The binder covers a mixed patch on the target, which is a glutaredoxin, one of a family of small proteins that carry out thiol-disulfide exchange. Strands supply a greasy floor (I5, Y7, I32, F57) with H30 at its edge. A helix adds T39, A40, E43 and L47, and loops add E3, K59 and G60. The patch is therefore oily in the middle and polar or charged around the rim, with acids at E3 and E43.

Target sequence: MSEIIIYAKDYCPYCKTAKALMKSLNWQFHEIDVTHNATAFAEMVSLSQRKTVPQIFIKGEHIGGCDDFKAYLKQRGALSVSGDE

The binder is a nanobody, numbered here straight along its chain, not by an antibody scheme.

Starting binder sequence: QVQLVESGGGSVQAGGSLRLSCAASGNISSINTMGWFRQAPGKEREGVAALILSSGSTYYADSVKGRFTVSLDNAKNTVYLQMNSLKPEDTALYYCAASRMGIVALLENEKFADYWGQGTQVTVSA

Structure prediction before any mutation:
């Protein structure tokens, strides 16, 4: 499975949606909580150039937020990370 | 492919200094963070210091703050770890690591280290 990082905040509905999609695909991901961690928030901003959550990275590539992740999945047939398209 | 080669390890008495080097070669354009980890016998590998290549921002473990300095030579694609006021508890195998992610990601889970060196031994005698 691809190395996936999600920067997220507590109580963020879009963050919950993105993680639920990853879990439904049986994808492993690493969550970095930026709610009370200024260093982690600054890292997210530096790598993504965005101040909103979630921000998702796959194999080091910035995918974007929840809507970008849904578009990514749609483009790849929801399971295209496996190369089945 | 990125290759990391550490050097500069050795034996020193407590209070002494050593400077470790980590030369990076290959396709390094995707690397955002380089850092140093260490593993003492019978212990888990732990993060020591790291540097974000684009900004020069640094991180140090509490156990080494004020004694260790990480720096970058962009022209040589080399990261240094200057270790001063060495203690016997600093004895370990020191590894260079490189990551496409940031310092927080790398230090929270070493699986996000995309590349590792082979390690260089540092031994500090009392």
């Amino acid at each position: 499975m691809s190395e996936i990082i999600i920067y997220a905040k507590d109580y963020c509905p879009y963050c919950k949606t993105a993680k639920a999609l990853m879990k439904s695909l049986n994808w492993q991901f690493h969550e970095i909580d930026v709610t009370h961690n200024a260093t982690a928030f600054a890292e997210m901003v530096s790598l993504s150039q965005r101040k909103t959550v979630p921000q998702i990275f796959i194999k080091g590539e910035h995918i974007g937020g929840c809507d970008d992740f849904k578009a990514y999945l749609k483009q790849r047939g929801a399971l295209s990370v496996s190369g089945d398209e | 492919q990125v290759q990391l080669v550490e050097s500069g390890g050795g034996s020193v008495q407590a209070g002494g200094s050593l400077r470790l080097s980590c030369a990076a070669s290959g396709n390094i354009s995707s690397i955002n963070t380089m850092g140093w980890f260490r593993q003492a016998p019978g212990k888990e590998r732990e993060g020591v210091a790291a540097l974000i290549l684009s900004s020069g921002s640094t991180y140090y473990a509490d156990s080494v703050k004020g004694r260790f300095t990480v720096s970058l030579d962009n022209a040589k694609n080399t990261v240094y770890l200057q270790m001063n006021s060495l203690k016997p508890e600093d004895t370990a195998l020191y590894y260079c690591a490189a990551s496409r992610m940031g310092i927080v990601a790398l230090l929270e889970n070493e699986k996000f280290a995309d590349y590792w060196g082979q390690g260089t031994q540092v031994t500090v005698s009392a």

Nearly all of its contacts come from CDR3. M101 sits over I5, Y7 and F57, while V104 nestles among I32, T39, A40 and E43. The backbones of I103, V104 and A105 all hydrogen-bond to E43. R100 reaches K59 and G60, E108 hydrogen-bonds to H30, and F112 covers E3, I5 and H30. D114 lies near E3, an acid beside an acid. From CDR1, N32 touches L47.

Every structure and every binding effect described here is computed; none has been measured. Each step changes one or two residues of the best design so far, called the baseline.

### Step 1: G102Y

G102 sits in CDR3 between M101 and I103. What does a large aromatic ring do there?

Predicted affinity decreases, and the baseline stays as it is. The original glycine only grazes the target's E43 and L47. With Y102, the model gives no reliable placement from which to read new contacts. A likely reason is size: glycine has no side chain, and tyrosine has a bulky one to house.

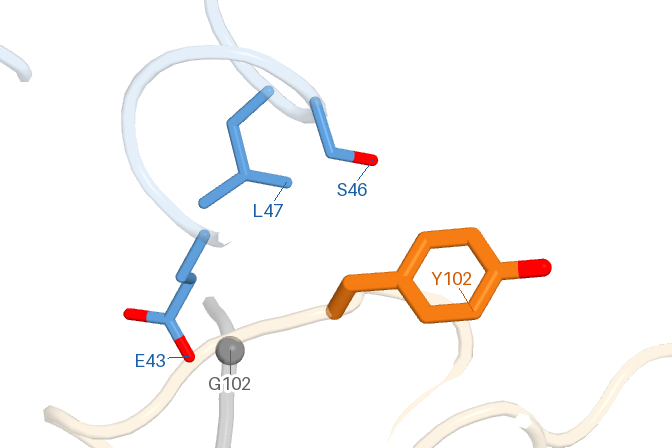
The swap G102Y in close-up, with the old side chain in gray, the new one in orange, and the target's E43, S46 and L47 in blue. Dashes in these pictures mark polar contacts in a single prediction; the text goes by what most predictions agree on, which may be fewer bonds.

### Step 2: G102S and E108S

If size is the concern at G102, would a small serine do, with E108 further along CDR3 also made serine?

This pair is predicted to bind more weakly, so neither swap is kept. G102 has only slight contact with E43 and L47, but E108 hydrogen-bonds to H30. Neither serine is placed with confidence. Serine is shorter than glutamate and uncharged, so the link to H30 is probably harder to keep, though the two swaps can't be judged separately.

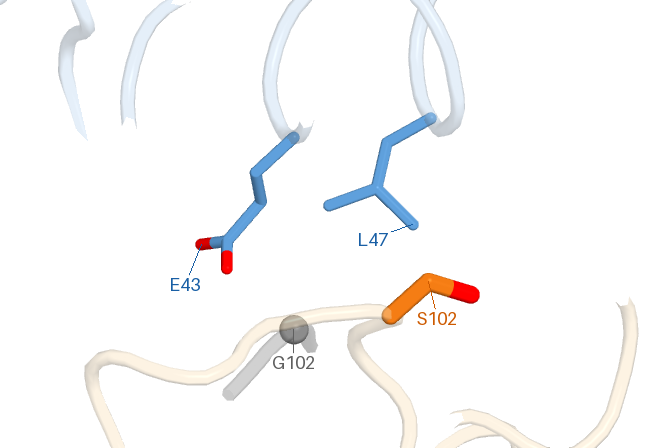
G102S laid onto the earlier design's pose, near the target's E43 and L47.

### Step 3: G102K and V104P

What if position 102 carries a positive charge, facing the acid E43, while V104 becomes proline?

The baseline survives again, as predicted affinity decreases. V104 has much to lose: it lies against I32, T39, A40 and E43, and its backbone hydrogen-bonds to E43. Neither new residue has a dependable position in the model. Proline stiffens the backbone, which may disturb that hydrogen bond, but K102 could share the blame.

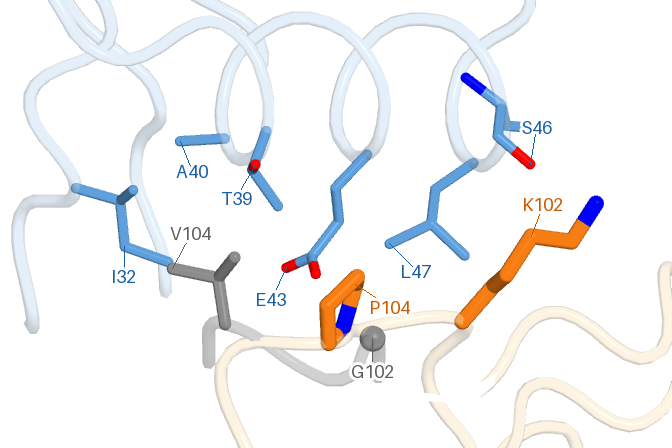
G102K and V104P laid onto the earlier design's pose, with the target's I32, T39, A40, E43, S46 and L47.

### Step 4: N32D and F112M

N32 is in CDR1 and F112 is near the end of CDR3. Can the first take a negative charge while the second trades its ring for a flexible, greasy chain?

Together they are predicted to bind more weakly, and both are dropped. N32 rests on L47, and F112 covers E3, I5 and H30. The model can't settle either replacement. A charged aspartate is a poor match for greasy L47, which may contribute, but the pair doesn't show which swap matters more.

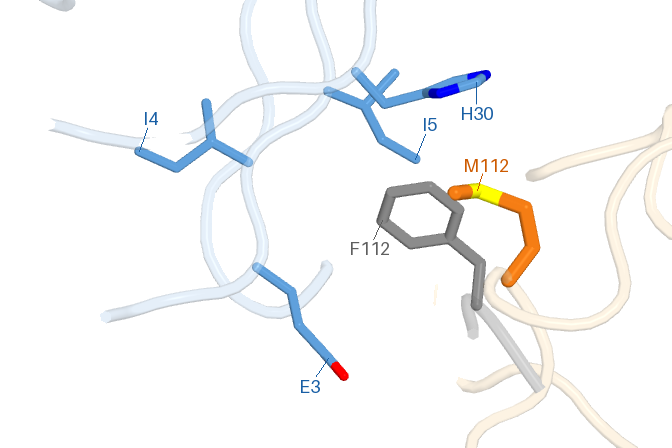
F112M laid onto the earlier design's pose, beside the target's E3, I4, I5 and H30.

### Step 5: F112T

Now F112 changes alone, to threonine, which is smaller and more polar. Does the design miss the ring?

It does not: predicted affinity increases by a large margin, and F112T joins the baseline. T112 touches only I5, giving up E3 and H30. In exchange, the binder's E108 and N109 now both lie against H30. The smaller side chain probably leaves room for these neighbors. Fewer contacts at one position can thus accompany a better predicted whole.

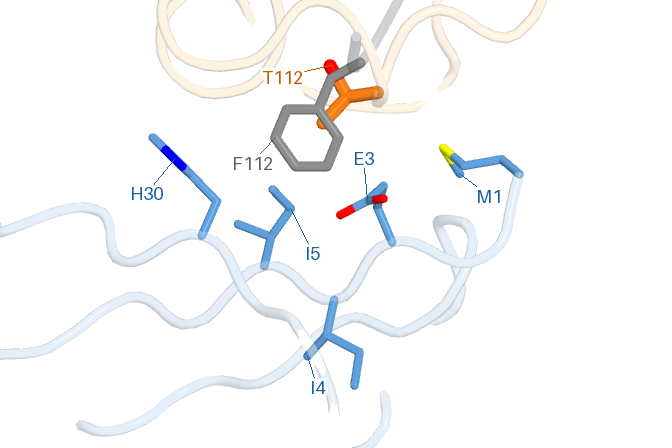
The swap F112T, with the target's M1, E3, I4, I5 and H30 drawn.

### Step 6: G102R and N109D

From this new baseline, how does the design take an arginine at 102 and an aspartate at N109, both in CDR3?

Badly, by the model's reckoning: predicted affinity falls sharply, and the baseline is unchanged. G102 still just brushes E43 and L47, while N109 sits on H30. No trustworthy contacts can be read for either new residue. Arginine is long as well as charged, so bulk at 102 is again a plausible problem, with N109D a possible partner in the loss.

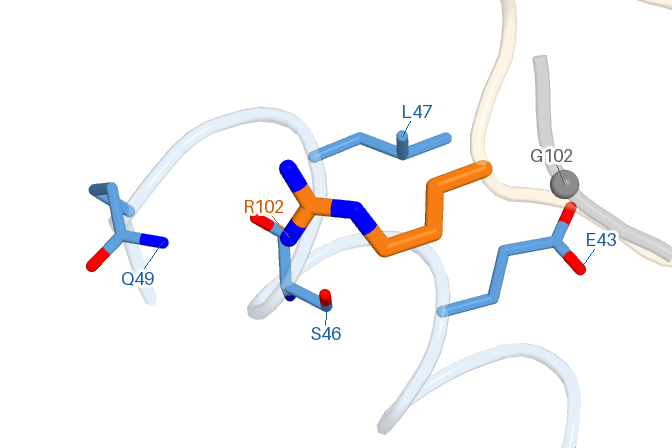
G102R laid onto the earlier design's pose, near the target's E43, S46, L47 and Q49.

### Step 7: V104G and N109A

What remains if two CDR3 side chains are trimmed, V104 to nothing and N109 to a methyl group?

Much less, it seems, as the trimmed design is predicted to bind far more weakly. The baseline keeps V104, with its contacts to I32, T39, A40 and E43, and N109, with its contact to H30. The variant's own contacts are too uncertain to describe. Glycine offers no greasy surface to I32 and A40, which probably costs something, but N109A may add to it.

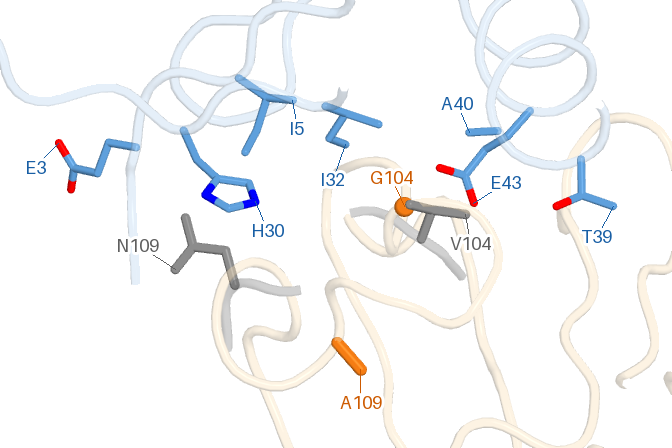
V104G and N109A, with the target's E3, I5, H30, I32, T39, A40 and E43.

### Step 8: K111Y and T112L

Would the end of CDR3 gain from more greasy surface, with K111 made tyrosine and the newly adopted T112 made leucine?

The model says no, and strongly: predicted affinity drops by a wide margin, so K111 and T112 stay. K111 lies along E3, its positive charge near a negative one, and T112 touches I5. The replacements have no settled placement. Tyrosine gives up the favorable charge, and leucine gives up threonine's polarity; either could matter.

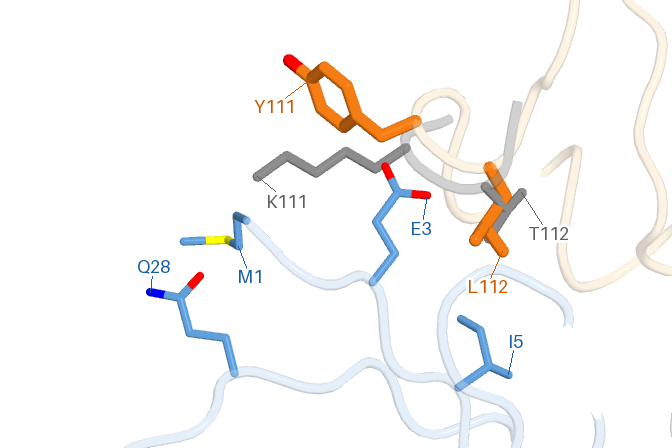
K111Y and T112L, shown with the target's M1, E3, I5 and Q28.

### Step 9: R100K and E108Q

Here both swaps are mild. R100, at the start of CDR3, keeps its positive charge as lysine, and E108 keeps its length as glutamine. Does either detail matter?

Hardly: predicted affinity is about the same, and the baseline is retained. K100 still rests on G60 but loses R100's hydrogen bond to the backbone of K59. Q108 keeps both the hydrogen bond and the contact with H30, so a negative charge isn't essential for them. T112 also loses its touch on I5, without a clear predicted penalty.

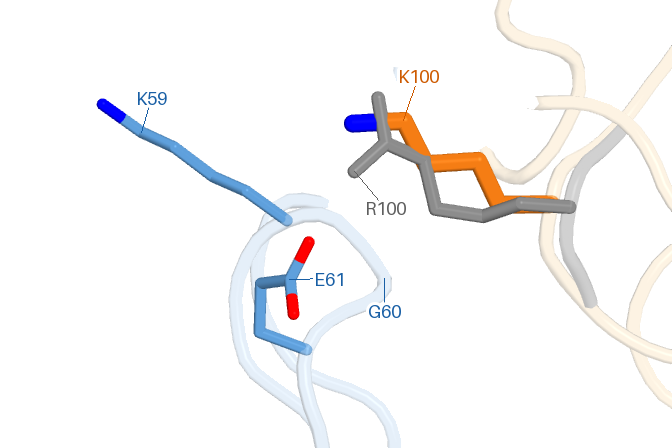
The swap R100K, beside the target's K59, G60 and E61.

### Step 10: R100S and I103T

What if R100 loses its long, charged side chain altogether, while I103 in mid-CDR3 becomes the more polar threonine?

The balance barely moves, with predicted affinity essentially level, and neither swap is carried forward. S100 has only faint contact with L47 and G60, and the bond to K59 is gone. T103 keeps the backbone hydrogen bond to E43 and adds another to the same residue. Elsewhere the binder's Y59 gains N37 and T39, while V104 loses its packing on E43 and A105 its hydrogen bond there. These gains and losses may roughly cancel.

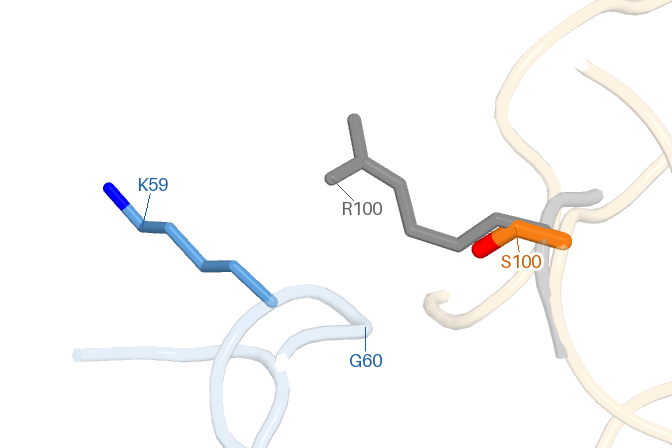
The swap R100S, with the target's K59 and G60.

### Step 11: G102D and V104M

Does V104 have room to grow into methionine, still greasy but longer, when G102 also becomes aspartate?

Predicted affinity falls steeply, and the baseline holds. V104 again has its place by I32, T39, A40 and E43 at stake, and the model finds no secure position for M104 or D102. Aspartate brings a negative charge close to the acid E43, an unfavorable pairing. Methionine's extra length may hurt too, but the step doesn't separate them.

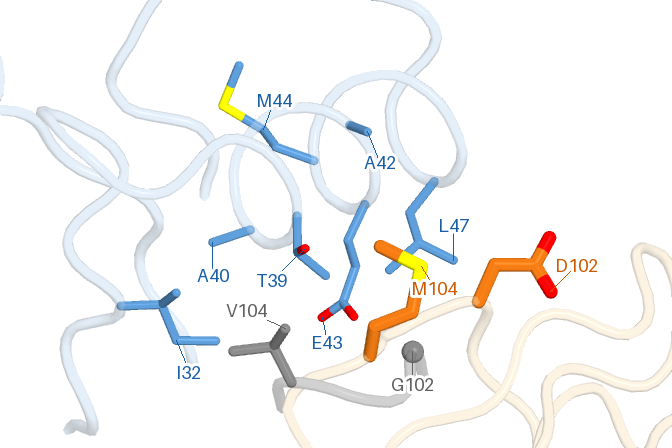
G102D and V104M laid onto the earlier design's pose, with the target's I32, T39, A40, A42, E43, M44 and L47.

### Step 12: M101Y and A105K

M101 and A105 are both in CDR3. Can a ring replace the first while a long, charged chain replaces the second?

This combination is predicted to bind far more weakly, so both originals remain. M101 lies over I5, Y7, L47, F57 and G60, a largely greasy surface, and A105 hydrogen-bonds to E43 through its backbone. Neither Y101 nor K105 is placed reliably. Lysine is much larger than alanine, which may upset this close approach, but M101Y could be equally responsible.

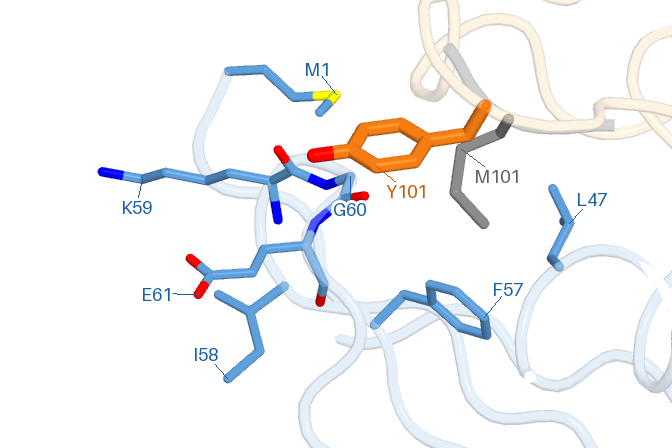
M101Y laid onto the earlier design's pose, with the target's M1, L47, F57, I58, K59, G60 and E61.

### Step 13: N109Y and K111W

Aromatic rings return to the end of CDR3, now as tyrosine at N109 and tryptophan at K111, with T112 left alone. How do they fare?

Predicted affinity increases, and both swaps enter the baseline. N109 touched only H30; Y109 covers I5, H30, E31 and I32, and its side chain hydrogen-bonds to the backbone of E31. K111 touched only E3; W111 spans E3, I4, I5 and H30. E108 loses its contacts with H30, evidently an affordable price. Large, mostly greasy rings suit the isoleucines here, though the pair shares the credit.

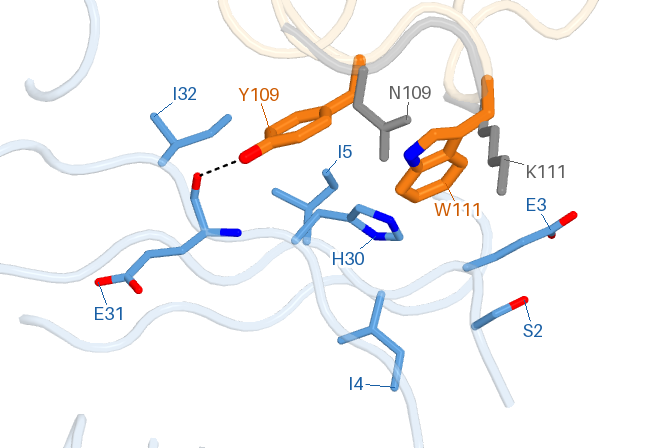
N109Y and K111W, with the target's S2, E3, I4, I5, H30, E31 and I32.

### Step 14: N32K

In this baseline, N32 of CDR1 only skims L47. Does a longer, positively charged lysine make better use of the spot?

No, the design is predicted to bind more weakly, and N32 stays. K32 does make fuller contact with L47, yet R100 loses its hydrogen bond to the backbone of K59, and W111 lets go of I4. A charged group probably gains little from a greasy leucine, so the added contact needn't repay those losses.

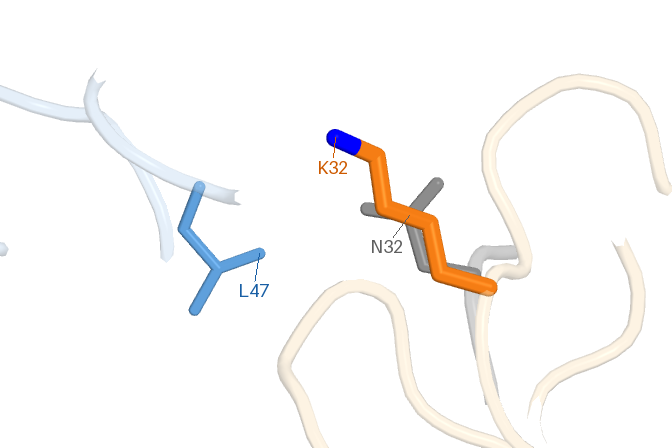
The swap N32K, near the target's L47.

### Step 15: A105N

A105 now changes alone, to asparagine, which is larger and polar but uncharged. Is there space for it in CDR3?

Apparently not, since predicted affinity falls sharply and A105 is kept. Alanine's part is a backbone hydrogen bond to E43. The model offers no dependable pose for N105, so the fate of that bond is unknown. Added size in a tight spot is the simplest explanation.

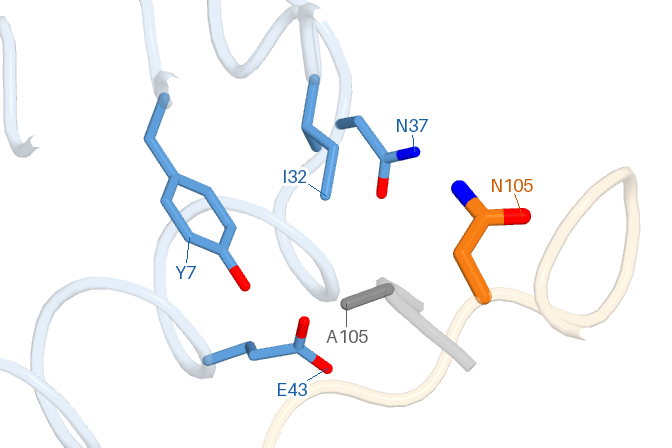
A105N laid onto the earlier design's pose, with the target's Y7, I32, N37 and E43.

### Step 16: M101Y and V104R

M101Y returns with a new partner, arginine at V104. Does the positive charge find a use beside E43?

The prediction is a large loss of affinity, and the baseline is untouched. M101 rests on I5, F57 and G60, and V104 on I32, T39, A40 and E43. Neither replacement has a clear place. Arginine could attract E43, but it is a long, charged chain where a compact greasy one sat, which likely costs more. The role of M101Y stays open.

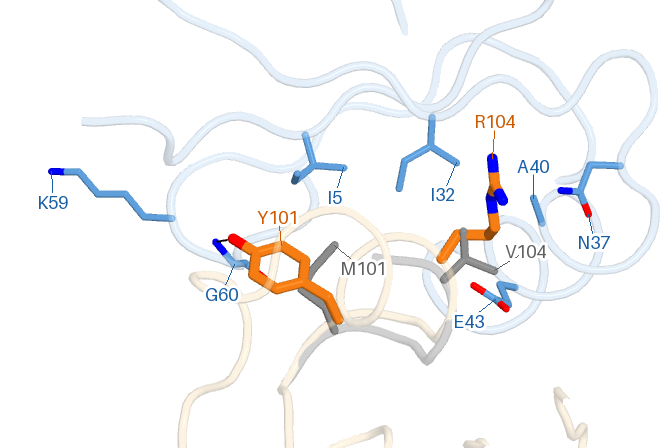
M101Y and V104R, with the target's I5, I32, N37, A40, E43, K59 and G60.

### Step 17: A105V

Valine is only modestly larger than alanine, and greasy. Is that gentler choice acceptable at A105?

The model rejects it too: V105 is predicted to bind much more weakly, so alanine remains. The contacts alone would not suggest this. V105 keeps the backbone hydrogen bond to E43 and even gains I5 and I32, while the only listed loss is W111's contact with I4. Perhaps the extra bulk strains the fit, but the contacts don't show it.

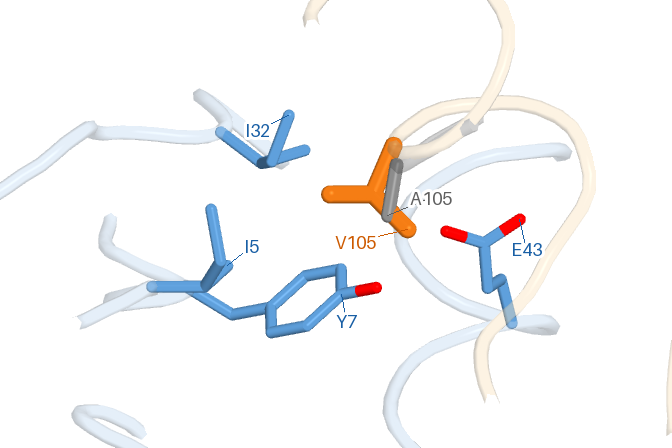
The swap A105V, with the target's I5, Y7, I32 and E43.

### Step 18: S30N and I52D

These two swaps leave CDR3: S30 is in CDR1 and I52 in CDR2. Can they matter to the target?

Predicted affinity increases, and both are carried into the baseline. Yet none of the four side chains, old or new, has a steady contact with the target. The contacts therefore give no reason for the gain, nor do they say which swap is behind it.

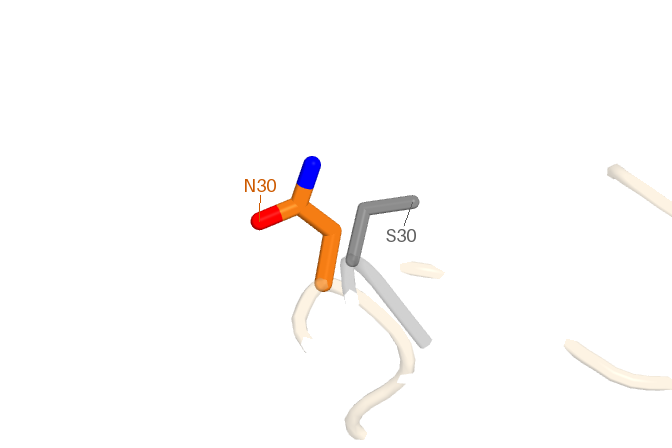
The swap S30N, with no target residue close enough to be drawn.

### Step 19: G102A and V104T

The last pair is the most conservative yet: one methyl group added at G102, and V104 exchanged for threonine, similar in size but more polar. Is the center of CDR3 this particular?

It appears so, because predicted affinity drops heavily and the baseline stands. V104's contacts with I32, T39, A40 and E43 are again put at risk, and neither new residue is confidently placed. Threonine's hydroxyl is less at home than a methyl beside I32 and A40, a plausible part of the loss, with G102A perhaps another.

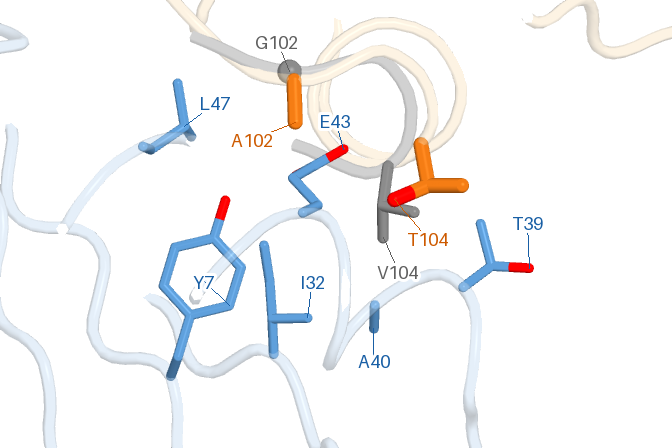
G102A and V104T laid onto the earlier design's pose, with the target's Y7, I32, T39, A40, E43 and L47.

### What this target wants from a binder

The best design is the baseline left by step 18, carrying S30N, I52D, N109Y, K111W and F112T. It is predicted to bind far more tightly than the starting binder.

Final binder sequence: QVQLVESGGGSVQAGGSLRLSCAASGNISNINTMGWFRQAPGKEREGVAALDLSSGSTYYADSVKGRFTVSLDNAKNTVYLQMNSLKPEDTALYYCAASRMGIVALLEYEWTADYWGQGTQVTVSA

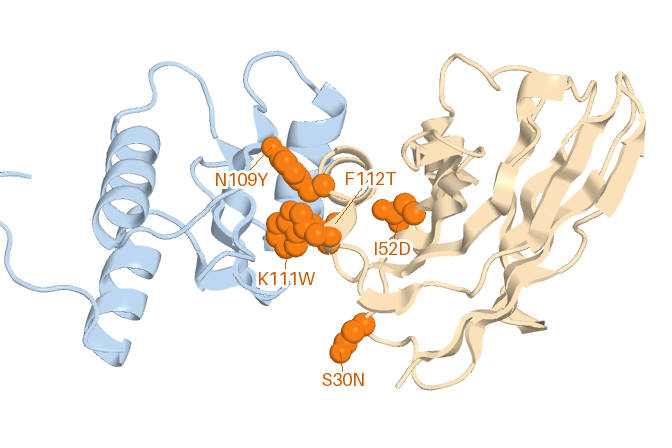
The whole final complex, with the target in pale blue, the binder in pale orange, and the side chains that differ from the start as orange spheres.

The predictions favor a CDR3 whose middle is compact and whose far end is broad and aromatic. In the middle, I103, V104 and A105 hold E43 through backbone hydrogen bonds. V104 also fills the space by I32, T39 and A40, and a medium-sized greasy side chain looks best there: proline, glycine, methionine, arginine and threonine all came with losses, though always alongside another swap. Position 105 favors alanine, since asparagine and valine each lose on their own. Position 102 favors glycine. Tyrosine loses there alone, and five other residues lose in pairs.

At the far end, Y109 and W111 together spread over E3, I4, I5, H30, E31 and I32. Beside them the predictions favor a small, polar threonine at 112, where phenylalanine does far worse and methionine and leucine appear only in losing pairs. M101 is best left over I5 and F57, because tyrosine failed there twice, each time in company.

The rim is more forgiving. R100 and E108 tolerate mild changes, and E108's contact with H30 proves expendable once the rings arrive. At N32, by L47, a charge is best avoided: lysine loses alone, and aspartate loses in a pair. Finally, S30N and I52D are worth keeping as a pair, with the caution that nothing in the modelled contacts explains their benefit.